The target was an acetyltransferase from Gammaproteobacteria. Its binding site combined short strand segments, helices bearing aromatic and basic side chains, and loops rich in glycine and proline.

Target sequence: MRTTSITVTDRPDPGLVEQIAEGLNAYNDEIIGHGDRLPLAVLARDAETGELLGGISGRSSLGLLFVELVYVAKPCRSAGLGSQLLAAAEAEGRRRGCKAAVLYTISFQAPGFYERHGWTRFGEIPCLPPGTSRIFMSKTL

The starting design was a minibinder of 81 residues: GKYNFNPAFLGDMTLPELRESAGELIYAMRATKEYIENGGLSEEELKENKEAYAMLKEFLKDVLEAIEERKKEEAAAKGEV

Computed backbone of the complex, before any changes:
Amino acid sequence: MRTTSITVTDRPDPGLVEQIAEGLNAYNDEIIGHGDRLPLAVLARDAETGELLGGISGRSSLGLLFVELVYVAKPCRSAGLGSQLLAAAEAEGRRRGCKAAVLYTISFQAPGFYERHGWTRFGEIPCLPPGTSRIFMSKTL
Amino acid sequence: GKYNFNPAFLGDMTLPELRESAGELIYAMRATKEYIENGGLSEEELKENKEAYAMLKEFLKDVLEAIEERKKEEAAAKGEV
């Protein structure tokens, strides 16, 4: 006999979080015959020191590239590194055969910048702080 | 801070994009200030919204700096003689 307990925590055990991911991956592997979740990192480093100057982390899954984190060190922000990192992530998504890419930004972080680079808004969710929203954007690859 | 504002693309934004960002920030600061002033907030909520206001203001400073830098770059590109 099975009794279910449902709990919620803001301090999850990392081992349990990994078990959730493994359970989903195992189910997907049975259905499609292979894993289709692939991490991605784009890294810009100082050629002499190896210092990380910027990067993008994300993943692809079932033909969709997720651009999740973007970092550019303050001294490098005026050099166009952010645009270069984004273009490189998009190129890798194309190489993997992704049909599209997705990200979200904040309403005051210039969604027009992404639009100028071929991204399209498809959703907006008002959130905190008051007067701001998350803008969800996609790009056909 | 609780808010992960991302300045990564400020250097890649055009002057119109930066001005739009500044306008959106000013709007958000106004909305947050009005929320604080309307009353009825717990002590914790008040603290959180004051912190949010301060962080919006700091990001606005970054955007305004990027605007000034971009104006100098555009002036140099046009007025170089």

The binder's N-terminal loop ran past target V70, G82 and F113, while its two helices met target F108 and the loop from P129 to G131. Every structure and effect on binding described here was computed, so each is a plausible estimate and none is a measurement. Each mutant was made from the best design so far, called the parent, and compared with it.

## Mutant 1: D12Y and F59D

Binder D12 hydrogen-bonded to the target backbone at G80, G82 and S83, and binder F59 rested against target F108 and Q109. Replacing both was predicted to impair binding severely, and the starting design remained the parent. No reliable pose emerged, so new contacts could not be assigned. Losing the aspartate's hydrogen bonds or placing a charge beside target F108 could each have been responsible.

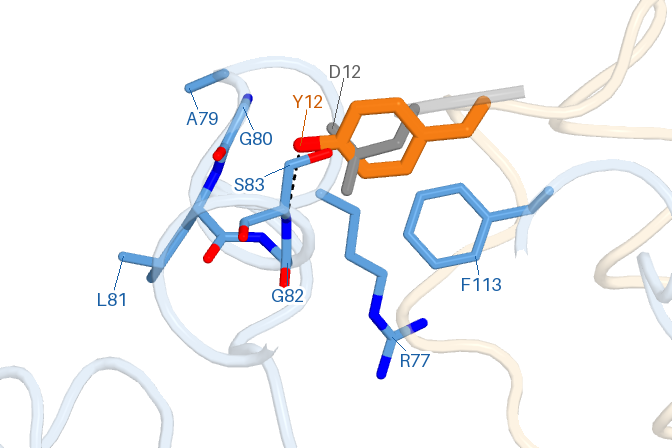
D12Y near target G80, G82 and S83, with the old side chain in gray, the new one in orange and target residues in blue. Throughout, dashed lines are the polar contacts of just the one model drawn; the text goes by what most predictions agree on, which may be fewer bonds.

## Mutant 2: Y3W and F9L

In the binder's loop, Y3 touched target P129, and F9 sat among target V70, G82, F113 and Y114. This pair was predicted to improve binding, and the mutant became the parent. W3 reached target L128 as well as P129, while L9 kept the old contacts and added target A110. The larger indole may have covered more of the target loop, and leucine may have fitted the hydrophobic pocket better, but their contributions were not separated.

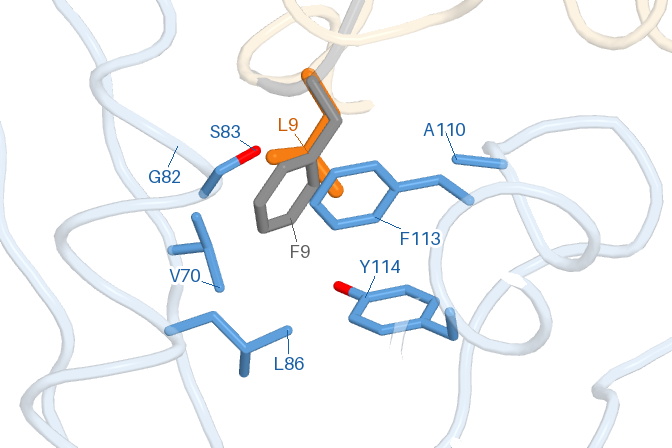
F9L among target V70, A110, F113 and Y114.

## Mutant 3: A8S and F59Y

Binder A8 lay against target V70, Y71 and V72, and binder F59 against target F108 and Q109. Predicted binding improved, and both replacements were carried forward. S8 gave up target V70 but hydrogen-bonded to the backbone of V72, while Y59 stayed on target F108. Satisfying a backbone group on the target strand was a plausible source of the gain, although the tyrosine may also have helped.

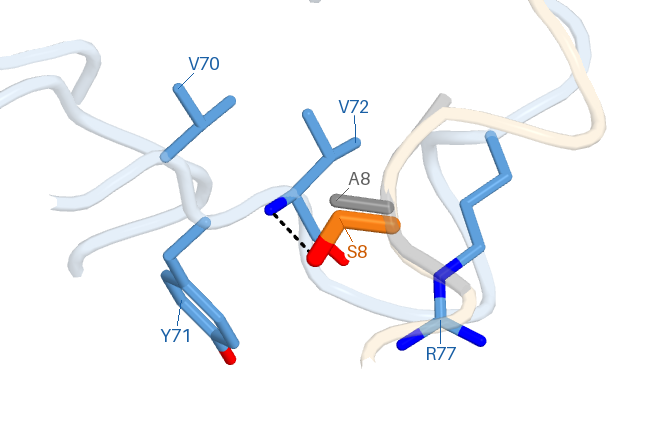
A8S beside target V70, Y71, V72 and R77.

## Mutant 4: N6L and E73Q

Binder N6 hydrogen-bonded to the backbone of target V70, whereas binder E73 only grazed target S78. The replacements were predicted to leave binding about the same, so the parent stayed. L6 traded that bond for contact with target Y71 and kept a main-chain bond to target Q109. Q73 made no lasting contact. The new nonpolar contact may have offset the lost bond, or neither mattered much.

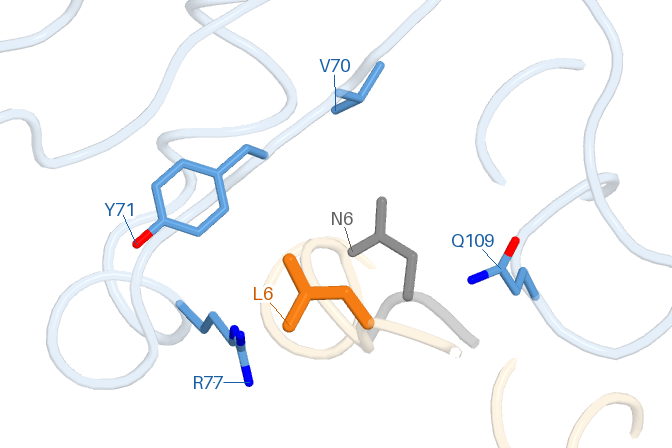
N6L with target V70, Y71 and Q109.

## Mutant 5: S8D and M55A

Binder S8 touched target Y71 and bonded to the V72 backbone, while binder M55 had no stable contact with the target. The mutant was predicted to improve binding and became the new parent. D8 preserved the serine's contacts and added a salt bridge to target R77, which lost its contact with binder P7. A55 stayed off the interface. The charge pair was the most visible explanation, but an indirect effect of M55A could not be excluded.

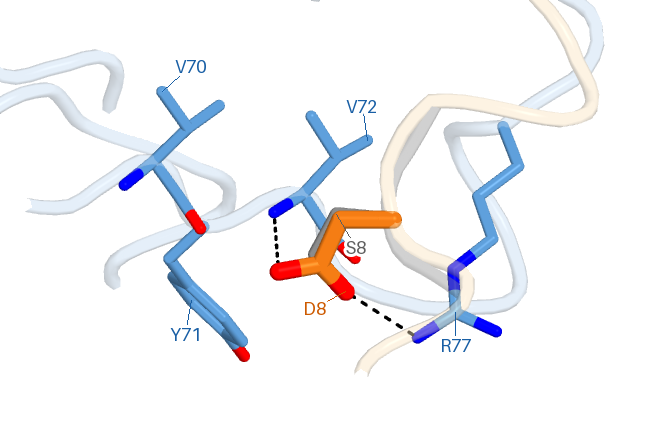
S8D alongside target Y71, V72 and R77.

## Mutant 6: D12T and T32L

Binder D12 hydrogen-bonded to target G82 and S83, and binder T32 to the backbone of target P130. Together the replacements were predicted to impair binding greatly, and neither was kept. T12 stayed in place without the bonds to target G82 and S83, and L32 touched target P129 and P130 with no hydrogen bond. Target G82 and S83 lay at the start of a helix, where free backbone NH groups typically suit a carboxylate, so threonine was probably a poor substitute.

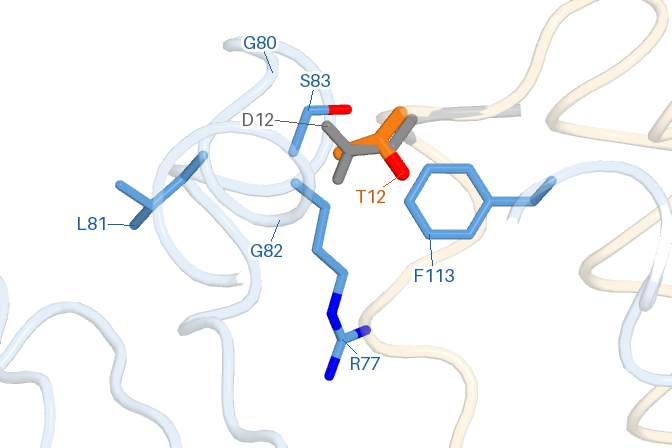
D12T next to target G80, G82, S83 and F113.

## Mutant 7: E17Q and T32F

Binder E17 formed a salt bridge with target R116 and touched G112, while binder T32 bonded to the target P130 backbone. A large impairment of binding was predicted, leaving the parent unchanged. The binder could not be placed with confidence. Glutamine lacks the charge and phenylalanine the hydroxyl that those interactions used, so either loss might have mattered.

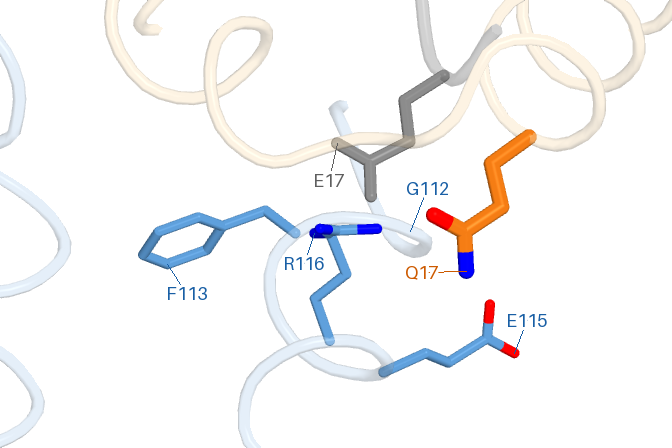
E17Q near target G112, F113 and R116.

## Mutant 8: L25W and A28V

On the binder's first helix, L25 leaned on target F108 and A28 on target G131. Enlarging both was predicted to impair binding strongly, and the mutant was dropped. W25 only brushed target F108, V28 met target F108 and T132, and binder E24 lost target S107. The added bulk probably shifted a helix that already lay close to the target.

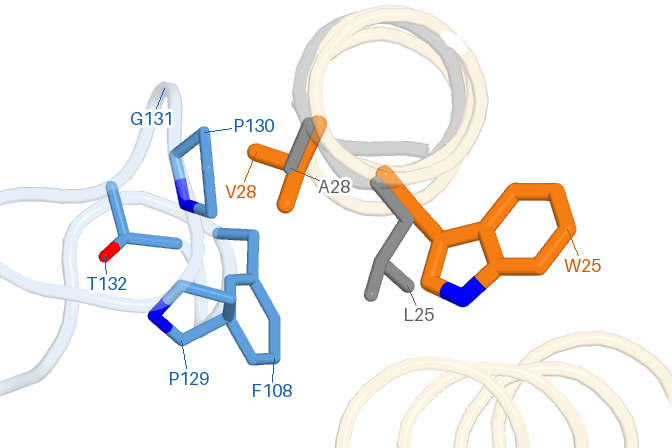
A28V and L25W with target F108, G131 and T132.

## Mutant 9: D8Y and A28L

Binder D8 engaged target R77 and the V72 backbone, and binder A28 faced target G131. These replacements were predicted to impair binding sharply and were set aside. Y8 hydrogen-bonded to target Y114 but lost both polar interactions of the aspartate. L28 spread over target F108, G131 and T132, and binder E24 again lost target S107. That repetition suggested crowding at position 28, though the change at position 8 may have been just as costly.

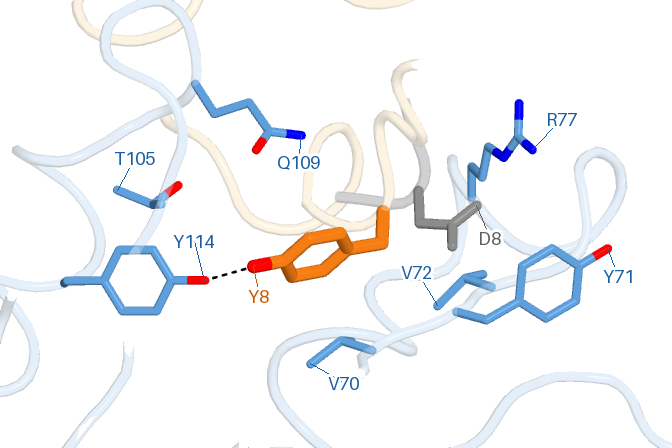
D8Y among target V70, V72, R77 and Y114.

## Mutant 10: L25F and A31I

Binder L25 contacted target F108, and binder A31 contacted target P130. Binding was predicted to be heavily impaired, so the parent stood. F25 remained on target F108, and I31 reached target G131 as well as P130. Elsewhere, binder F5, L9 and T32 lost close contact with target I106, V70 and P130, respectively. Larger side chains on this helix face seemed to disturb the fit well beyond their own positions.

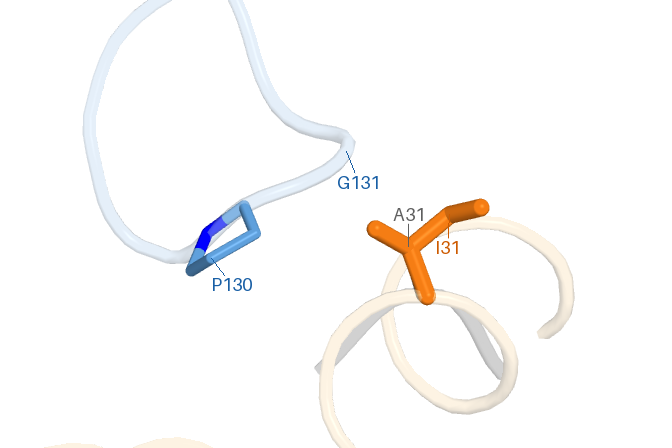
A31I against target P130 and G131.

## Mutant 11: D12S and S21T

Binder D12 bonded to target G82 and S83, and binder S21 to the backbone of target F108. The pair was predicted to impair binding by a wide margin and was not retained. S12 kept the bond to target G82 but none to S83, and T21 touched target F108 without bonding to it. Binder D8 also lost its bond to target V72. A new salt bridge between binder D62 and target K74 apparently could not compensate for the missing hydrogen bonds.

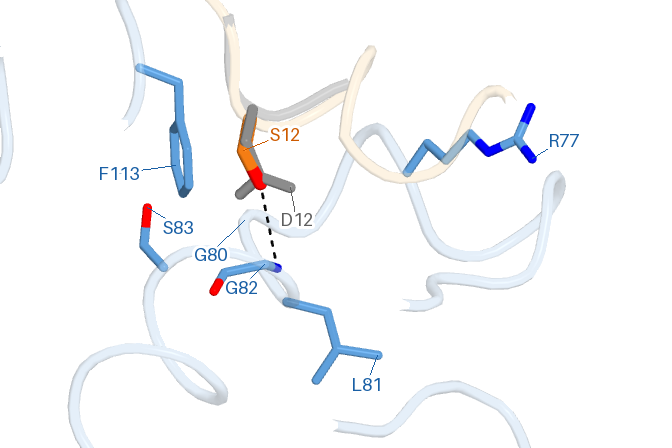
D12S beside target G82, S83 and F113.

## Mutant 12: L9Q and Y59I

Binder L9 filled the pocket formed by target V70, G82, A110, F113 and Y114, while binder Y59 lay on target F108 and Q109. The prediction was for severely impaired binding, and the parent was kept. Q9 hydrogen-bonded to target Y114 but otherwise held only F113, and I59 touched only target F108. A polar amide probably suited the hydrophobic pocket poorly, and losing the ring at position 59 may have added to the cost.

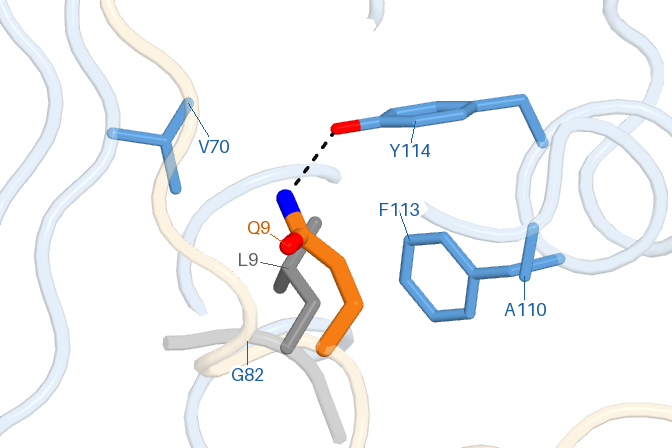
L9Q with target V70, A110, F113 and Y114.

## Mutant 13: D8S and Y27K

Binder D8 paired with target R77, and binder Y27 rested on target G131. Predicted binding was essentially unchanged, and the mutant was not adopted. S8 lost the salt bridge but kept the bond to the target V72 backbone, and binder P7 regained target R77. K27 scarcely reached target G131. Neither the salt bridge nor the ring at position 27 appeared essential, which weakened the case for crediting mutant 5 to the charge pair alone.

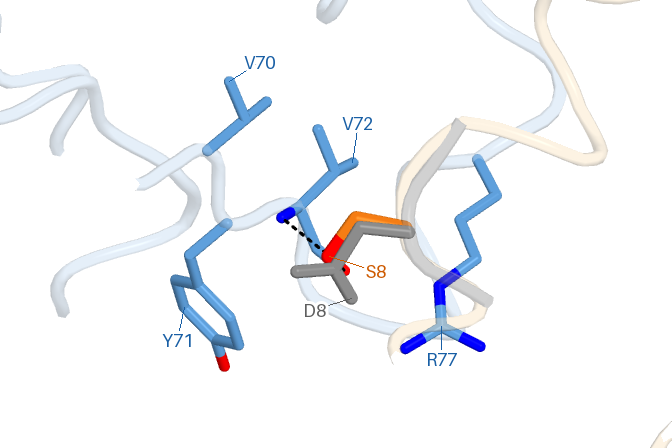
D8S near target Y71, V72 and R77.

## Mutant 14: E17F and Y27T

Binder E17 made its salt bridge with target R116, and binder Y27 touched target G131. This combination was predicted to impair binding greatly and was discarded. F17 lay against target G112 and R116 with no charge pairing, T27 had no stable contact, and binder D12 lost a hydrogen bond to target S83. Since position 27 had tolerated lysine, the lost salt bridge was the likelier cause, although it was not tested alone.

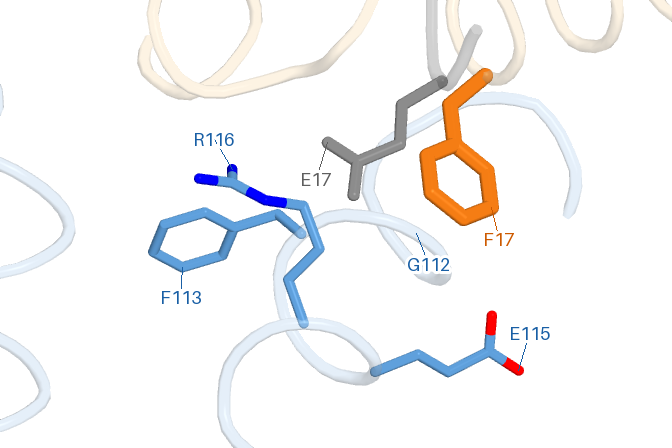
E17F alongside target G112, F113 and R116.

## Mutant 15: D12E and Y27I

Binder D12 capped the target helix at G82 and S83, and binder Y27 met target G131. The replacements were predicted to impair binding, so the parent remained. E12 kept the hydrogen bonds and added one to the backbone of target L81, but binder L9 lost target V70, and I27 made no lasting contact. Keeping a carboxylate may explain why this mutant suffered less than the others altered at position 12, while the longer side chain may have displaced the binder's loop.

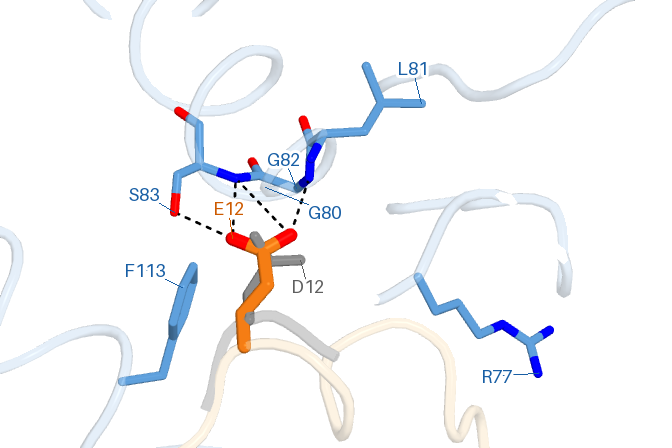
D12E next to target G80, L81, G82 and S83.

## Mutant 16: P7I and Y59L

Binder P7 made only marginal contact with target R77, and binder Y59 covered target F108 and Q109. Impaired binding was predicted, and neither replacement went forward. I7 contacted target F108 and Q109, while L59 kept only F108. The contacts offered no clear explanation, though proline may have helped hold the loop's shape, and an aromatic ring may have suited position 59 better.

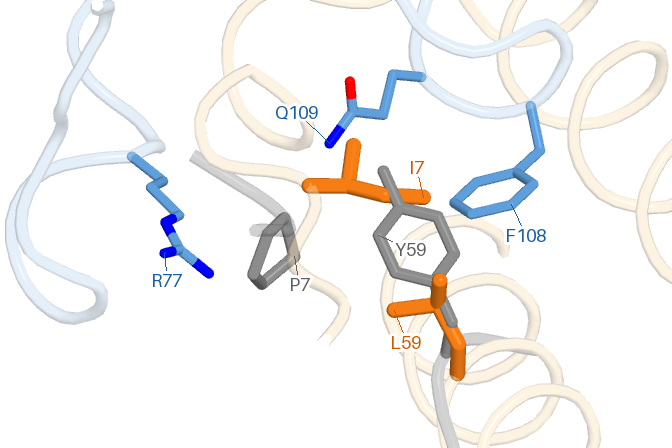
P7I and Y59L with target R77, F108 and Q109.

## Mutant 17: W3F and D8A

Binder W3 spanned target L128 and P129, and binder D8 interacted with target R77 and the V72 backbone. The mutant was predicted to impair binding and did not replace the parent. F3 reached only target P129, and A8 touched target V70, Y71 and V72 with no polar bond. Both positions had returned to contacts seen before they were first replaced, which probably gave back part of the earlier gains.

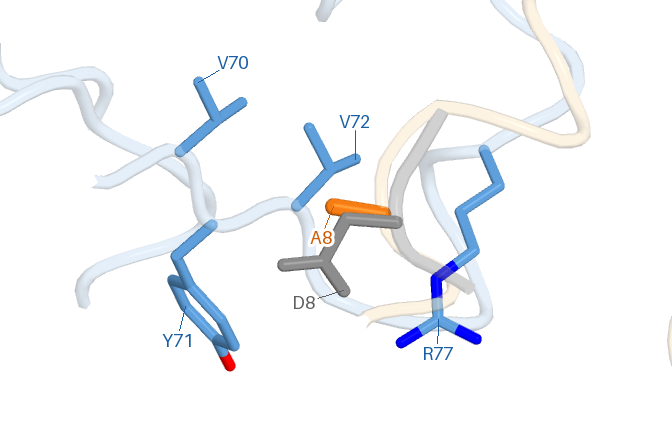
D8A beside target V70, Y71, V72 and R77.

## The final design and what the predictions favored

The best design was mutant 5, which carried Y3W, A8D, F9L, M55A and F59Y relative to the start. It was predicted to bind far better than the starting design, and its interface was modelled with confidence.

Final sequence: GKWNFNPDLLGDMTLPELRESAGELIYAMRATKEYIENGGLSEEELKENKEAYAALKEYLKDVLEAIEERKKEEAAAKGEV

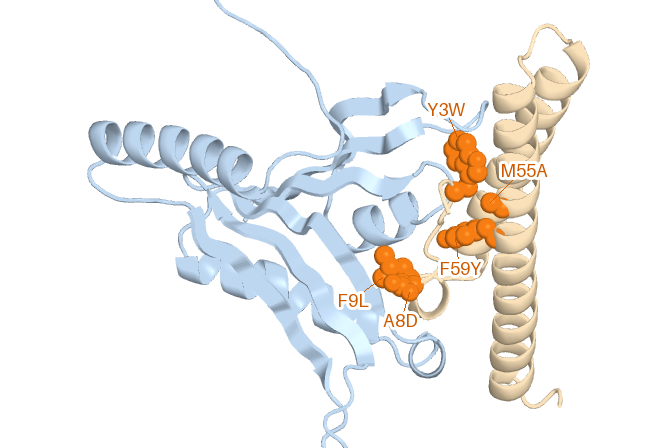
The whole final complex, with the target in pale blue, the binder in pale orange and side chains that differ from the start as orange spheres.

Because replacements came in pairs, preferences at single positions remained inferences. In the binder's loop, the predictions favored tryptophan at position 3 over target L128 and P129, and leucine at 9 in the pocket by target F113 and Y114. They favored aspartate or serine at 8 to bond to the target V72 backbone, and aspartate at 12 to cap the target helix at G82 and S83. Binder F5, never varied, added nonpolar contact with target I106, F108 and P129.

On the binder's helices, the predictions favored glutamate at 17 opposite target R116, and serine at 21 and threonine at 32 to bond to the target backbone at F108 and P130. Leucine at 25 and tyrosine at 59 suited target F108, and alanines at 28 and 31 allowed a close approach to target G131 and P130. Binder positions 6, 55 and 73 appeared more permissive, as did 27 with lysine.

The predictions argued against replacing binder D12, even with glutamate, putting a polar side chain at 9, removing the charge at 17, or adding bulk at 25, 28, 31 and 32. Overall, they favored a binder that satisfied the target's exposed backbone with short polar side chains and met its hydrophobic patches without crowding them.